Designing a minibinder for ribosome maturation factor RimP: a residue-by-residue review

The most distinctive feature of this site was an exposed isoleucine at the edge of a helix, a greasy knob beside a β-strand whose backbone was open for pairing. It belonged to ribosome maturation factor RimP from a member of the Bacteroidota, a protein that helps assemble the small ribosomal subunit. The sequence used may be one domain of it.

Target sequence: MITKDDIIGIIQELVTQKDAYIVDVKIGASNQITIELDGAKGISIDDCVEVSKLIDSKLNRDEEDYELEVSSAGLSSAFKVIQQYYKNIGQEIEILVKNGKKLTGILKSVNENGFILEITKLERVEGEKKKQKIVEEIQLLFTDVKSTKLVIHFK

The starting design was a 65-residue minibinder.

Starting binder sequence: QNYYQFVLRMDPKGKLPVLYPFIPDLTEETIKALEKEVEETKDPEAKKAMEKRLEELKKEYKESQ

This is the structural model for those sequences.
Amino acid sequence: MITKDDIIGIIQELVTQKDAYIVDVKIGASNQITIELDGAKGISIDDCVEVSKLIDSKLNRDEEDYELEVSSAGLSSAFKVIQQYYKNIGQEIEILVKNGKKLTGILKSVNENGFILEITKLERVEGEKKKQKIVEEIQLLFTDVKSTKLVIHFK
Amino acid sequence: QNYYQFVLRMDPKGKLPVLYPFIPDLTEETIKALEKEVEETKDPEAKKAMEKRLEELKKEYKESQ
């Protein structure tokens, strides 16, 4: 039986050599193996091919068949590992807090416990006809976050 | 910054990889970015598969104009 730990054991060294990290490994009911990779400099087509070929070299389809998908990280999917936060410092992100509140702002910094989000608000200041731009930084703990997604701007 | 990503799905029987670039929008910019990635691809089977897919996407873009 092919396990998640088997797959991680096969590919971890190669992924680390590429200055990359494993975002997710899933094994479905019919041995549908899905691997998501990312790195600070991105994941190339060749990187995905090399990982796929390494897996094929270590497994035997005649003994246990499988389906294999190796992908780079999706832009629209929620963050799964802390490395995705580090990669996206300076980018706009959307946070769903466990209490149901949604926050959008610029990811400023990350540590092992959480991150700092910069939020820009338009608020009416006393005596002003126009709303004023107010910039606030807030600390979020990973334990308070339900999901984090990159905000994608197409131009 | 590169706003496109691709999702690569490998053939489950170990044949040529089936590559599905995720391009959130088909524009001249995203097509040029994909062309560069394909040009820089070294694996000959993956490169050939991506060249074929790239031509399909270019056709779709022209037909959408």

The knob was the target's Ile45. In the starting model, binder Phe6, Glu37, Thr41 and Met50 all lay against it. The binder's first strand, residues 5 to 10, ran beside target strand residues 67 to 71, with Leu8 and Met10 pairing backbone to backbone with target Val70 and Leu68. Binder Arg9 formed a salt bridge with target Glu69, and binder Asp43 formed one with target Lys53. Pro24 rested on target Phe154.

Structures and outcomes alike were computed: every effect below is a model's score of a predicted interface, and no experiment has confirmed any of them. Whether any of these designs really binds is unknown. Each variant was built on the running best and compared with it.

The first variant carried Phe6→Leu and Val7→Ile, neighbors on the first strand. Phe6 had lain on target Ile45, with its backbone hydrogen-bonded to Ser72, and Val7 had touched target Ser71. Predicted affinity rose by a large margin, and both swaps were kept. Leu6 reached target Ser44 as well as Ile45 and gained backbone pairing with Ser72, while Ile7 moved onto target Glu69. A leucine may have fitted the space around Ile45 better than a flat ring, though the two swaps were not separated.

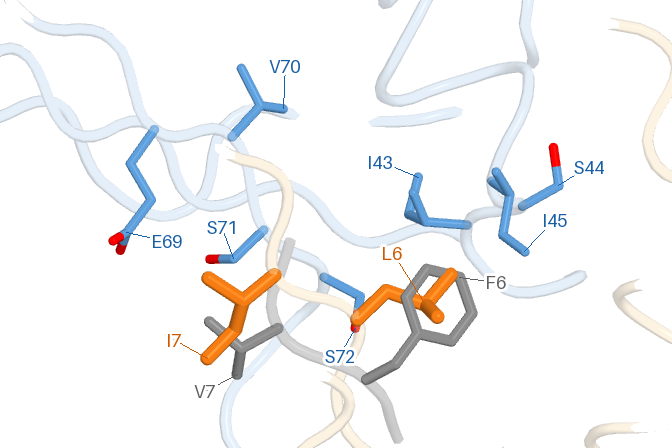
Phe6→Leu and Val7→Ile beside target Ile43, Ser44, Ile45, Glu69, Val70, Ser71 and Ser72, with the old side chains gray, the new ones orange and the target's residues blue. In every panel, a dashed line is a polar contact in that particular model; the discussion ignores those that don't recur across predictions.

The second variant paired Met10→Ile with Leu19→Ala. Met10 had lain on target Ser52 and Leu68 while its backbone paired with Leu68; Leu19, on the binder's second strand, had touched target Ile45. Predicted affinity fell steeply, and the running best was unchanged. Ile10 held the same contacts as Met10, but Ala19 had no lasting contact with the target. The likeliest reason was the greasy bulk lost beside Ile45.

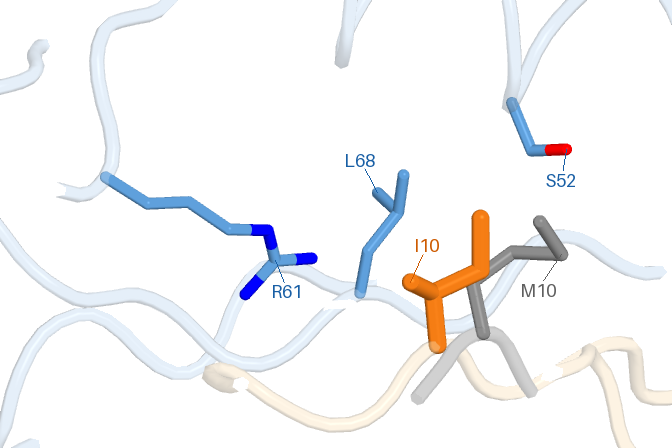
Met10→Ile beside target Ser52, Arg61 and Leu68.

The third variant used Met10→Ile again, now with Asp11→Gly in the loop that follows the strand. Asp11 had made no lasting contact, though acidic target residues lay nearby. Predicted affinity rose plainly, and both swaps joined the running best. Ile10 kept only its backbone pairing with target Leu68. Gly11 grazed target Arg61, Tyr66 and Glu67, and the neighboring Pro12 and Lys13 now met target Glu67 and Asp65. Removing a negative charge from an acidic stretch probably helped. Since Met10→Ile also appeared here, it was unlikely to have been the main fault in the second variant.

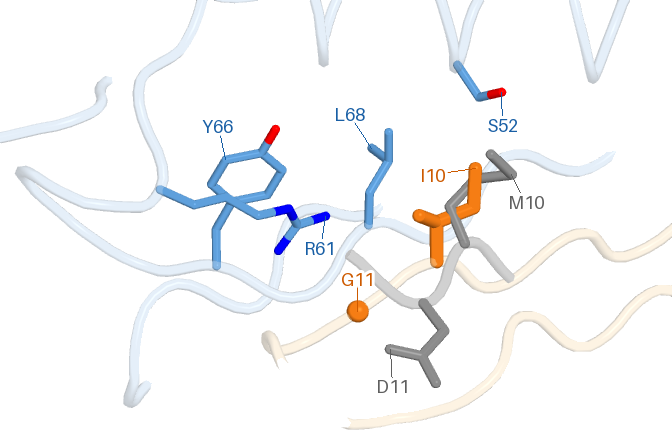
Met10→Ile and Asp11→Gly beside target Ser52, Arg61, Tyr66 and Leu68.

The fourth variant combined Tyr4→Leu with Asp43→Lys. Tyr4 had only brushed target Ser72 and Leu75. Asp43 had done more: a salt bridge with target Lys53, contact with Val49 and a backbone hydrogen bond to Asp46. Predicted affinity fell steeply, and neither swap was kept. Lys43 held the backbone bond and lay against target Asp46, Val49 and Glu50, but the salt bridge was gone. Putting a positive charge where a negative one had faced a lysine probably cost more than the new acidic neighbors returned.

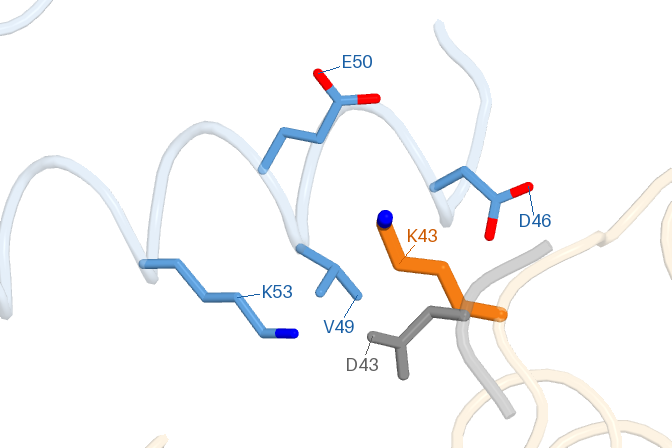
Asp43→Lys beside target Asp46, Val49, Glu50 and Lys53.

The fifth variant carried Gln5→Val and Ala46→Ile. The Gln5 side chain had hydrogen-bonded to the backbone of target Ser72 and lain on Ala73 and Gly74; Ala46, on the second helix, had skimmed target Ile45 and Val49. Predicted affinity dropped sharply, and the running best stood. Val5 merely grazed target Ser71 and Ser72, while Ile46 settled on Val49. Valine cannot make a side-chain hydrogen bond, which probably hurt, though the bulkier residue at 46 may have contributed.

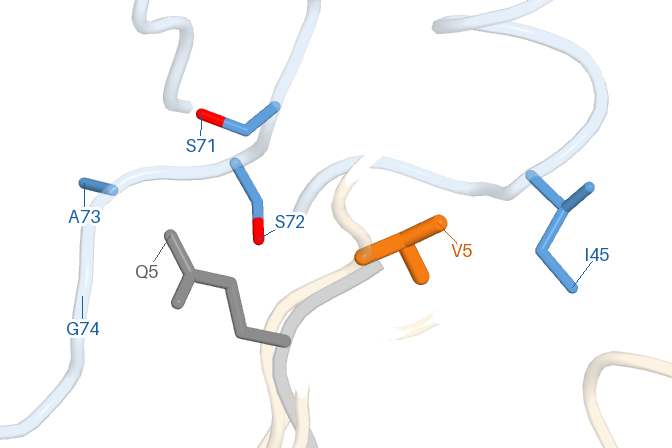
Gln5→Val beside target Ile45, Ser71, Ser72, Ala73 and Gly74.

The sixth variant changed three loop residues: Tyr3→Asn, Ile23→Pro and Pro24→Glu. Tyr3 had grazed target Leu75 and Lys155, Ile23 had no lasting contact, and Pro24 had rested on target Leu75 and Phe154. Predicted affinity fell a long way, and none of the three was kept. Asn3 now touched target Phe154, but Glu24 touched nothing for long, and contacts elsewhere with Glu69, Asp65 and Ser44 were lost. The greasy contact given up at position 24 may have mattered, but three swaps together hide the main cause.

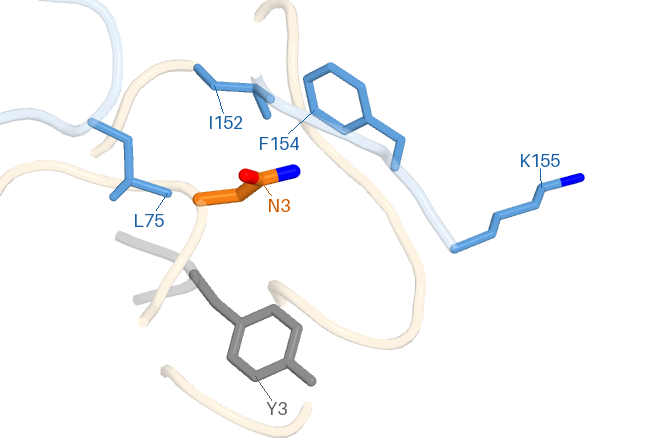
Tyr3→Asn beside target Leu75, Ile152, Phe154 and Lys155.

The seventh variant carried Gln5→Arg and Thr41→Val. Gln5 still held the backbone of target Ser72, and Thr41 still lay on target Ile45. Predicted affinity fell steeply, and the running best was left alone. Arg5 formed a salt bridge with target Glu69 and a hydrogen bond to Ser71, and Val41 stayed on Ile45. On paper these were good contacts, so they do not explain the fall; the lost bond to Ser72 is one possible cause.

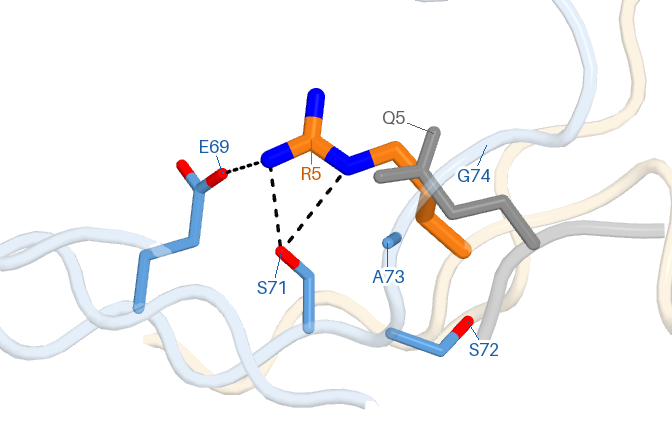
Gln5→Arg beside target Glu69, Ser71, Ser72, Ala73 and Gly74.

The eighth variant put glutamine at two places near Ile45: Glu37→Gln and Thr41→Gln. Glu37 had lain on target Ser44 and Ile45, its side chain hydrogen-bonded to the backbone of Ile45, while Thr41 had touched Ile45 too. Predicted affinity collapsed, and the swaps were dropped. The model no longer gave a dependable placement for the binder, so the new contacts cannot be read. Loss of the glutamate's charge or the added bulk at 41 could each be involved.

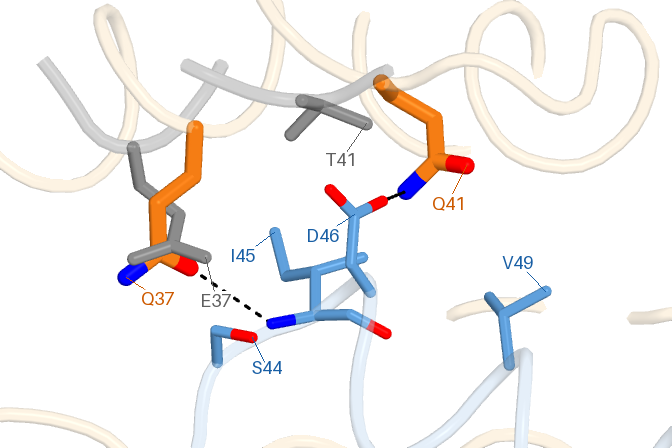
Glu37→Gln and Thr41→Gln beside target Ser44, Ile45, Asp46 and Val49.

The ninth variant carried Leu6→Phe and Ile10→Met, restoring two of the original side chains. Leu6 had lain on target Ser44 and Ile45 and bonded through its backbone to Ser72; Ile10 had only its backbone pairing with Leu68. Predicted affinity fell far, and the running best kept Leu6 and Ile10. Phe6 preserved the backbone bonds and Ile45 but lost Ser44. Met10 gained contact with target Asp56 and Leu68, so extra touching there did not bring a better prediction. The aromatic ring may simply have been too large for its place.

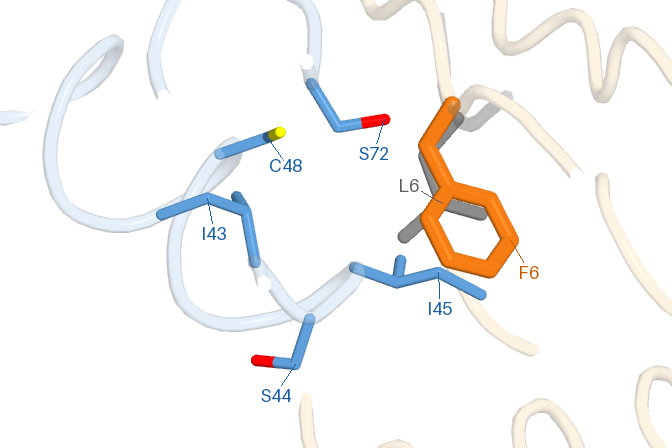
Leu6→Phe beside target Ile43, Ser44, Ile45, Cys48 and Ser72.

The tenth variant joined Leu19→Val, Glu40→Gln and Lys42→His. Leu19 had by now only a light touch on target Ile45, Glu40 a light touch on target Asp46, and Lys42 a backbone hydrogen bond to Asp46. Predicted affinity fell plainly but not drastically, and the running best held. Val19 and Gln40 touched what their predecessors had, and His42 added a second hydrogen bond to Asp46. The contacts therefore give no clear reason; a smaller side chain near Ile45 is one candidate.

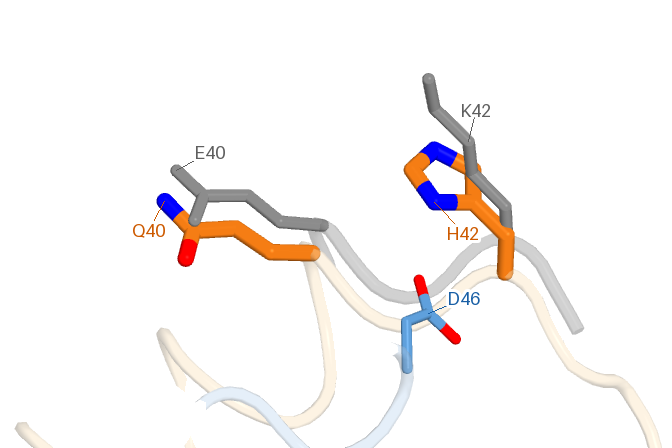
Lys42→His and Glu40→Gln beside target Asp46.

The eleventh variant carried Gln1→Ser, Ile10→Val and Pro24→Glu. Gln1 had skimmed target Lys155, Ile10 had paired through its backbone with target Leu68, and Pro24 had rested on target Leu75 and Phe154. Predicted affinity rose plainly, and all three swaps were carried forward. Val10 kept the pairing. Glu24 stayed on Leu75 and gained a hydrogen bond to target Ser76, a contact that proline's side chain could not offer and a likely part of the gain. The same Pro24→Glu swap had sat in the sixth variant without any lasting contact, so its value seemed to depend on its surroundings.

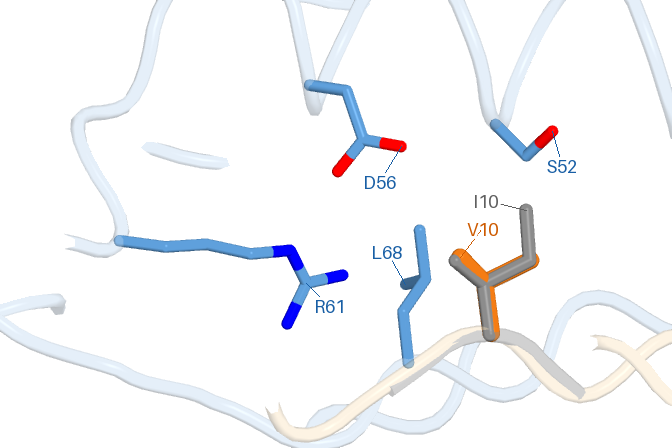
Ile10→Val beside target Ser52, Asp56, Arg61 and Leu68.

The twelfth variant carried Val10→Tyr and Lys42→Gln. Val10 had contributed its backbone pairing with target Leu68, and Lys42 its backbone hydrogen bond to target Asp46. Predicted affinity fell steeply, and the running best was unchanged. Both backbone bonds survived, and Tyr10 even added a hydrogen bond to target Ser52 and lay on Leu68. The added contacts do not account for the loss; the size of the tyrosine ring may.

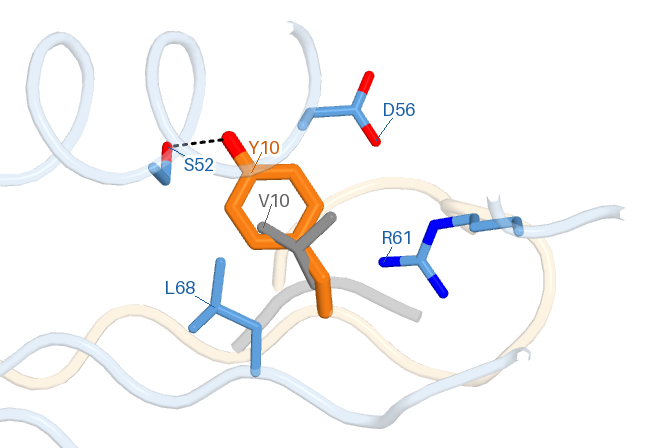
Val10→Tyr beside target Ser52, Asp56, Arg61 and Leu68.

The thirteenth variant carried Leu6→Ile, Ile7→Leu and Glu24→Lys. Leu6 had held target Ser44, Ile45 and Ser72, Ile7 had lain on target Glu69, and Glu24 had bonded to target Ser76 while resting on Leu75. Predicted affinity fell plainly, and none was kept. Ile6 shifted toward target Cys48 and lost Ser44, Leu7 touched Glu69 and Ser71, and Lys24 only grazed its neighbors. The lost bond to Ser76 was a likely contributor, but the three effects were not isolated.

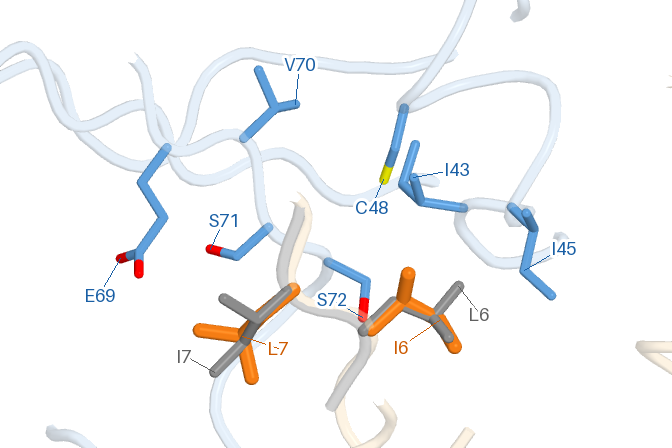
Leu6→Ile and Ile7→Leu beside target Ile43, Ile45, Cys48, Glu69, Val70, Ser71 and Ser72.

The fourteenth variant carried Pro12→Ile and Glu37→Val. Pro12 had lain on target Glu67; Glu37 had held target Ser44 and the backbone of Ile45. Predicted affinity fell far, and the running best stood. The binder took a different pose, in which Ile12 lay on target Cys48 and Val49 and paired with Val70, the partner Leu8 had held. A greasy residue at 12 may have competed for Leu8's place, while Val37, unable to hydrogen-bond through its side chain, only skimmed Ile45.

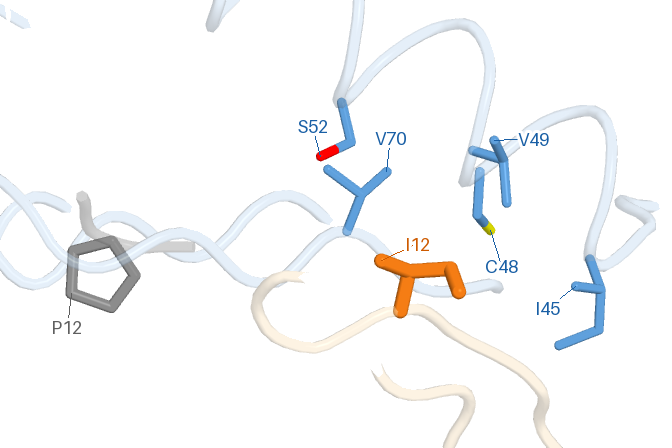
Pro12→Ile beside target Ile45, Cys48, Val49, Ser52 and Val70, with the old binder laid onto the new pose.

The fifteenth variant carried Leu8→Trp and Val10→Met. Leu8 had lain on target Cys48 and Val49 and paired with Val70; Val10 had paired with Leu68. Predicted affinity fell steeply, and both swaps were dropped. Trp8 kept every one of Leu8's contacts, and Met10 added target Ser52, Asp56 and Leu68, but contacts from Pro12, Lys13 and Glu37 loosened. The large tryptophan may have disturbed its surroundings while holding its own spot.

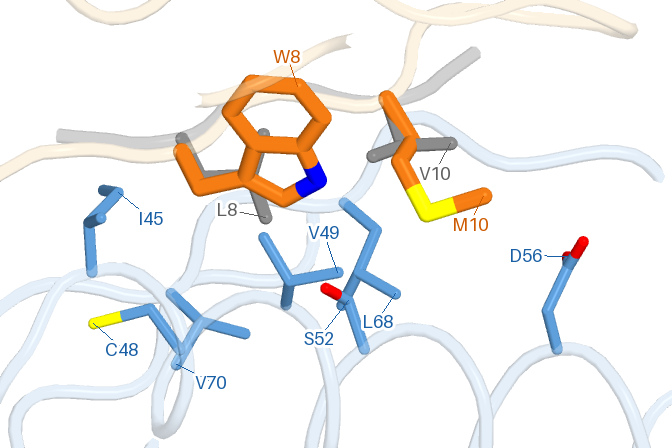
Leu8→Trp and Val10→Met beside target Ile45, Cys48, Val49, Ser52, Asp56, Leu68 and Val70.

The sixteenth variant carried Leu6→Phe and Glu24→Pro. Leu6 still held target Ser44, Ile45 and Ser72, and Glu24 still held Leu75 and Ser76. Predicted affinity fell by a large margin, and the running best was unchanged. Phe6 again lost Ser44, and Pro24 grazed Leu75 without the bond to Ser76. Both the bulkier ring and the missing polar contact probably counted.

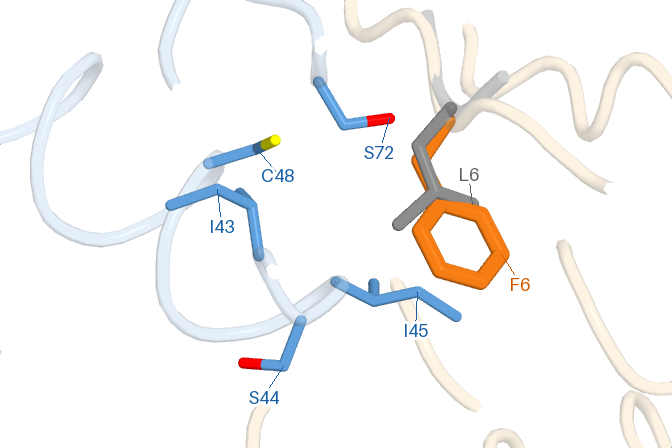
Leu6→Phe beside target Ile43, Ser44, Ile45, Cys48 and Ser72.

The seventeenth variant carried Leu8→Trp, Gly11→Gln and Thr41→Arg. Leu8 had filled its place on target Cys48 and Val49, Gly11 had grazed target Arg61, Tyr66 and Glu67, and Thr41 had lain on Ile45. Predicted affinity collapsed, and nothing was kept. The model found no placement it could trust, so no contact explains the result. All three new side chains were much larger than the old ones, which may have been the trouble.

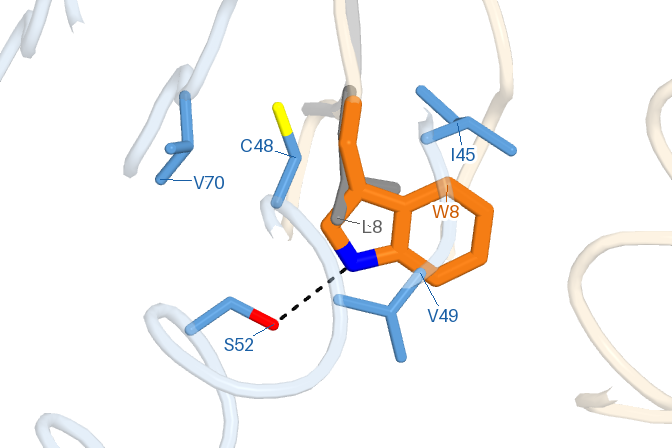
Leu8→Trp beside target Ile45, Cys48, Val49, Ser52 and Val70.

The eighteenth variant carried Ile7→Leu and Leu19→Tyr. Ile7 had lain on target Glu69, and Leu19 had lightly touched target Ile45. Predicted affinity fell plainly, and the running best held. Leu7 added Ser71 and Tyr19 lay more firmly on Ile45, yet Lys13 lost target Arg61 and Asp65, and Arg9 moved from Glu69 to Glu67. Those losses at charged positions may have outweighed the local gains.

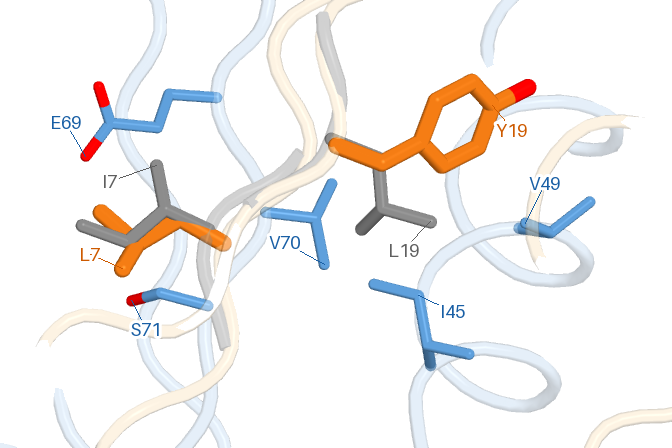
Ile7→Leu and Leu19→Tyr beside target Ile45, Val49, Glu69, Val70 and Ser71.

The nineteenth variant carried Gln5→Lys, Leu19→Lys and Glu24→Asp. Gln5 had bonded to the backbone of target Ser72, Leu19 had touched Ile45, and Glu24 had held Leu75 and Ser76. Predicted affinity fell steeply, and the running best stayed in place. Lys5 only grazed target Ser71 and Ser72, Lys19 had no lasting contact, and Asp24 just brushed Ser76. A charged lysine was probably a poor neighbor for greasy Ile45, and the shorter Asp24 may have lost its reach.

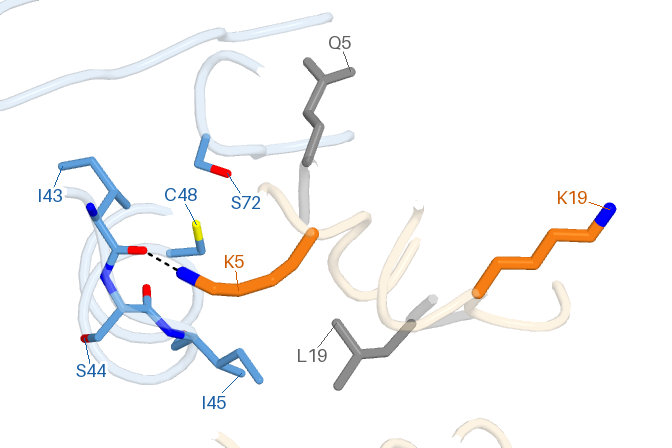
Gln5→Lys and Leu19→Lys beside target Ile43, Ser44, Ile45, Cys48 and Ser72, with the old binder laid onto the new pose.

The overall best was therefore the eleventh variant, with Ser1, Leu6, Ile7, Val10, Gly11 and Glu24 in place of the starting residues. Its predicted affinity was far above that of the starting design, and its interface was modelled with confidence.

Final binder sequence: SNYYQLILRVGPKGKLPVLYPFIEDLTEETIKALEKEVEETKDPEAKKAMEKRLEELKKEYKESQ

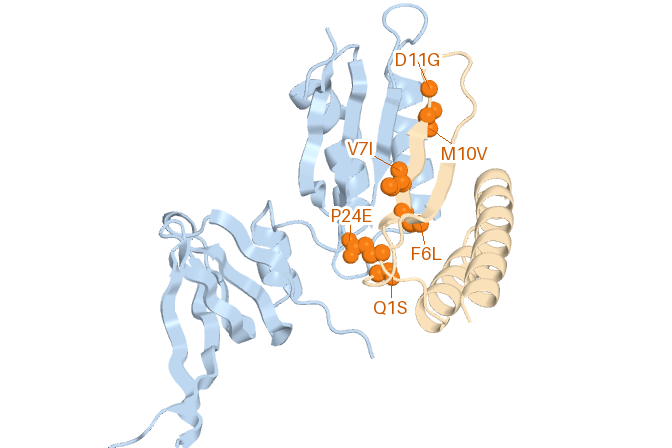
The whole final complex, target pale blue and binder pale orange, with the side chains that differ from the start as orange spheres.

For this target, the predictions favored a binder strand that paired with target residues 68 to 72 and carried compact greasy side chains. Leucine was favored at 6, against Ile45, and at 8, against Cys48 and Val49; phenylalanine at 6 and tryptophan at 8 always came with large falls. Isoleucine was favored at 7, and a small branched residue, valine above all, at 10, where methionine and tyrosine touched more and fared worse. Leucine was the best residue tried at 19, near Ile45. These lessons keep some doubt, because every swap was tried in company.

Polar positions needed particular side chains. The predictions favored glutamine at 5, for the backbone of Ser72; glutamate at 37, for the backbone of Ile45; aspartate at 43, for Lys53; and glutamate at 24, for Ser76, provided its surroundings let it reach. Arg9 and Lys13 suited the target's acidic Glu69, Asp62 and Asp65, though neither was itself varied. Glycine at 11, proline at 12 and threonine at 41 were best left alone. What the predictions warned against was bulky rings on the strand, lysine near Ile45 or Lys53, and judging a swap by added contacts alone.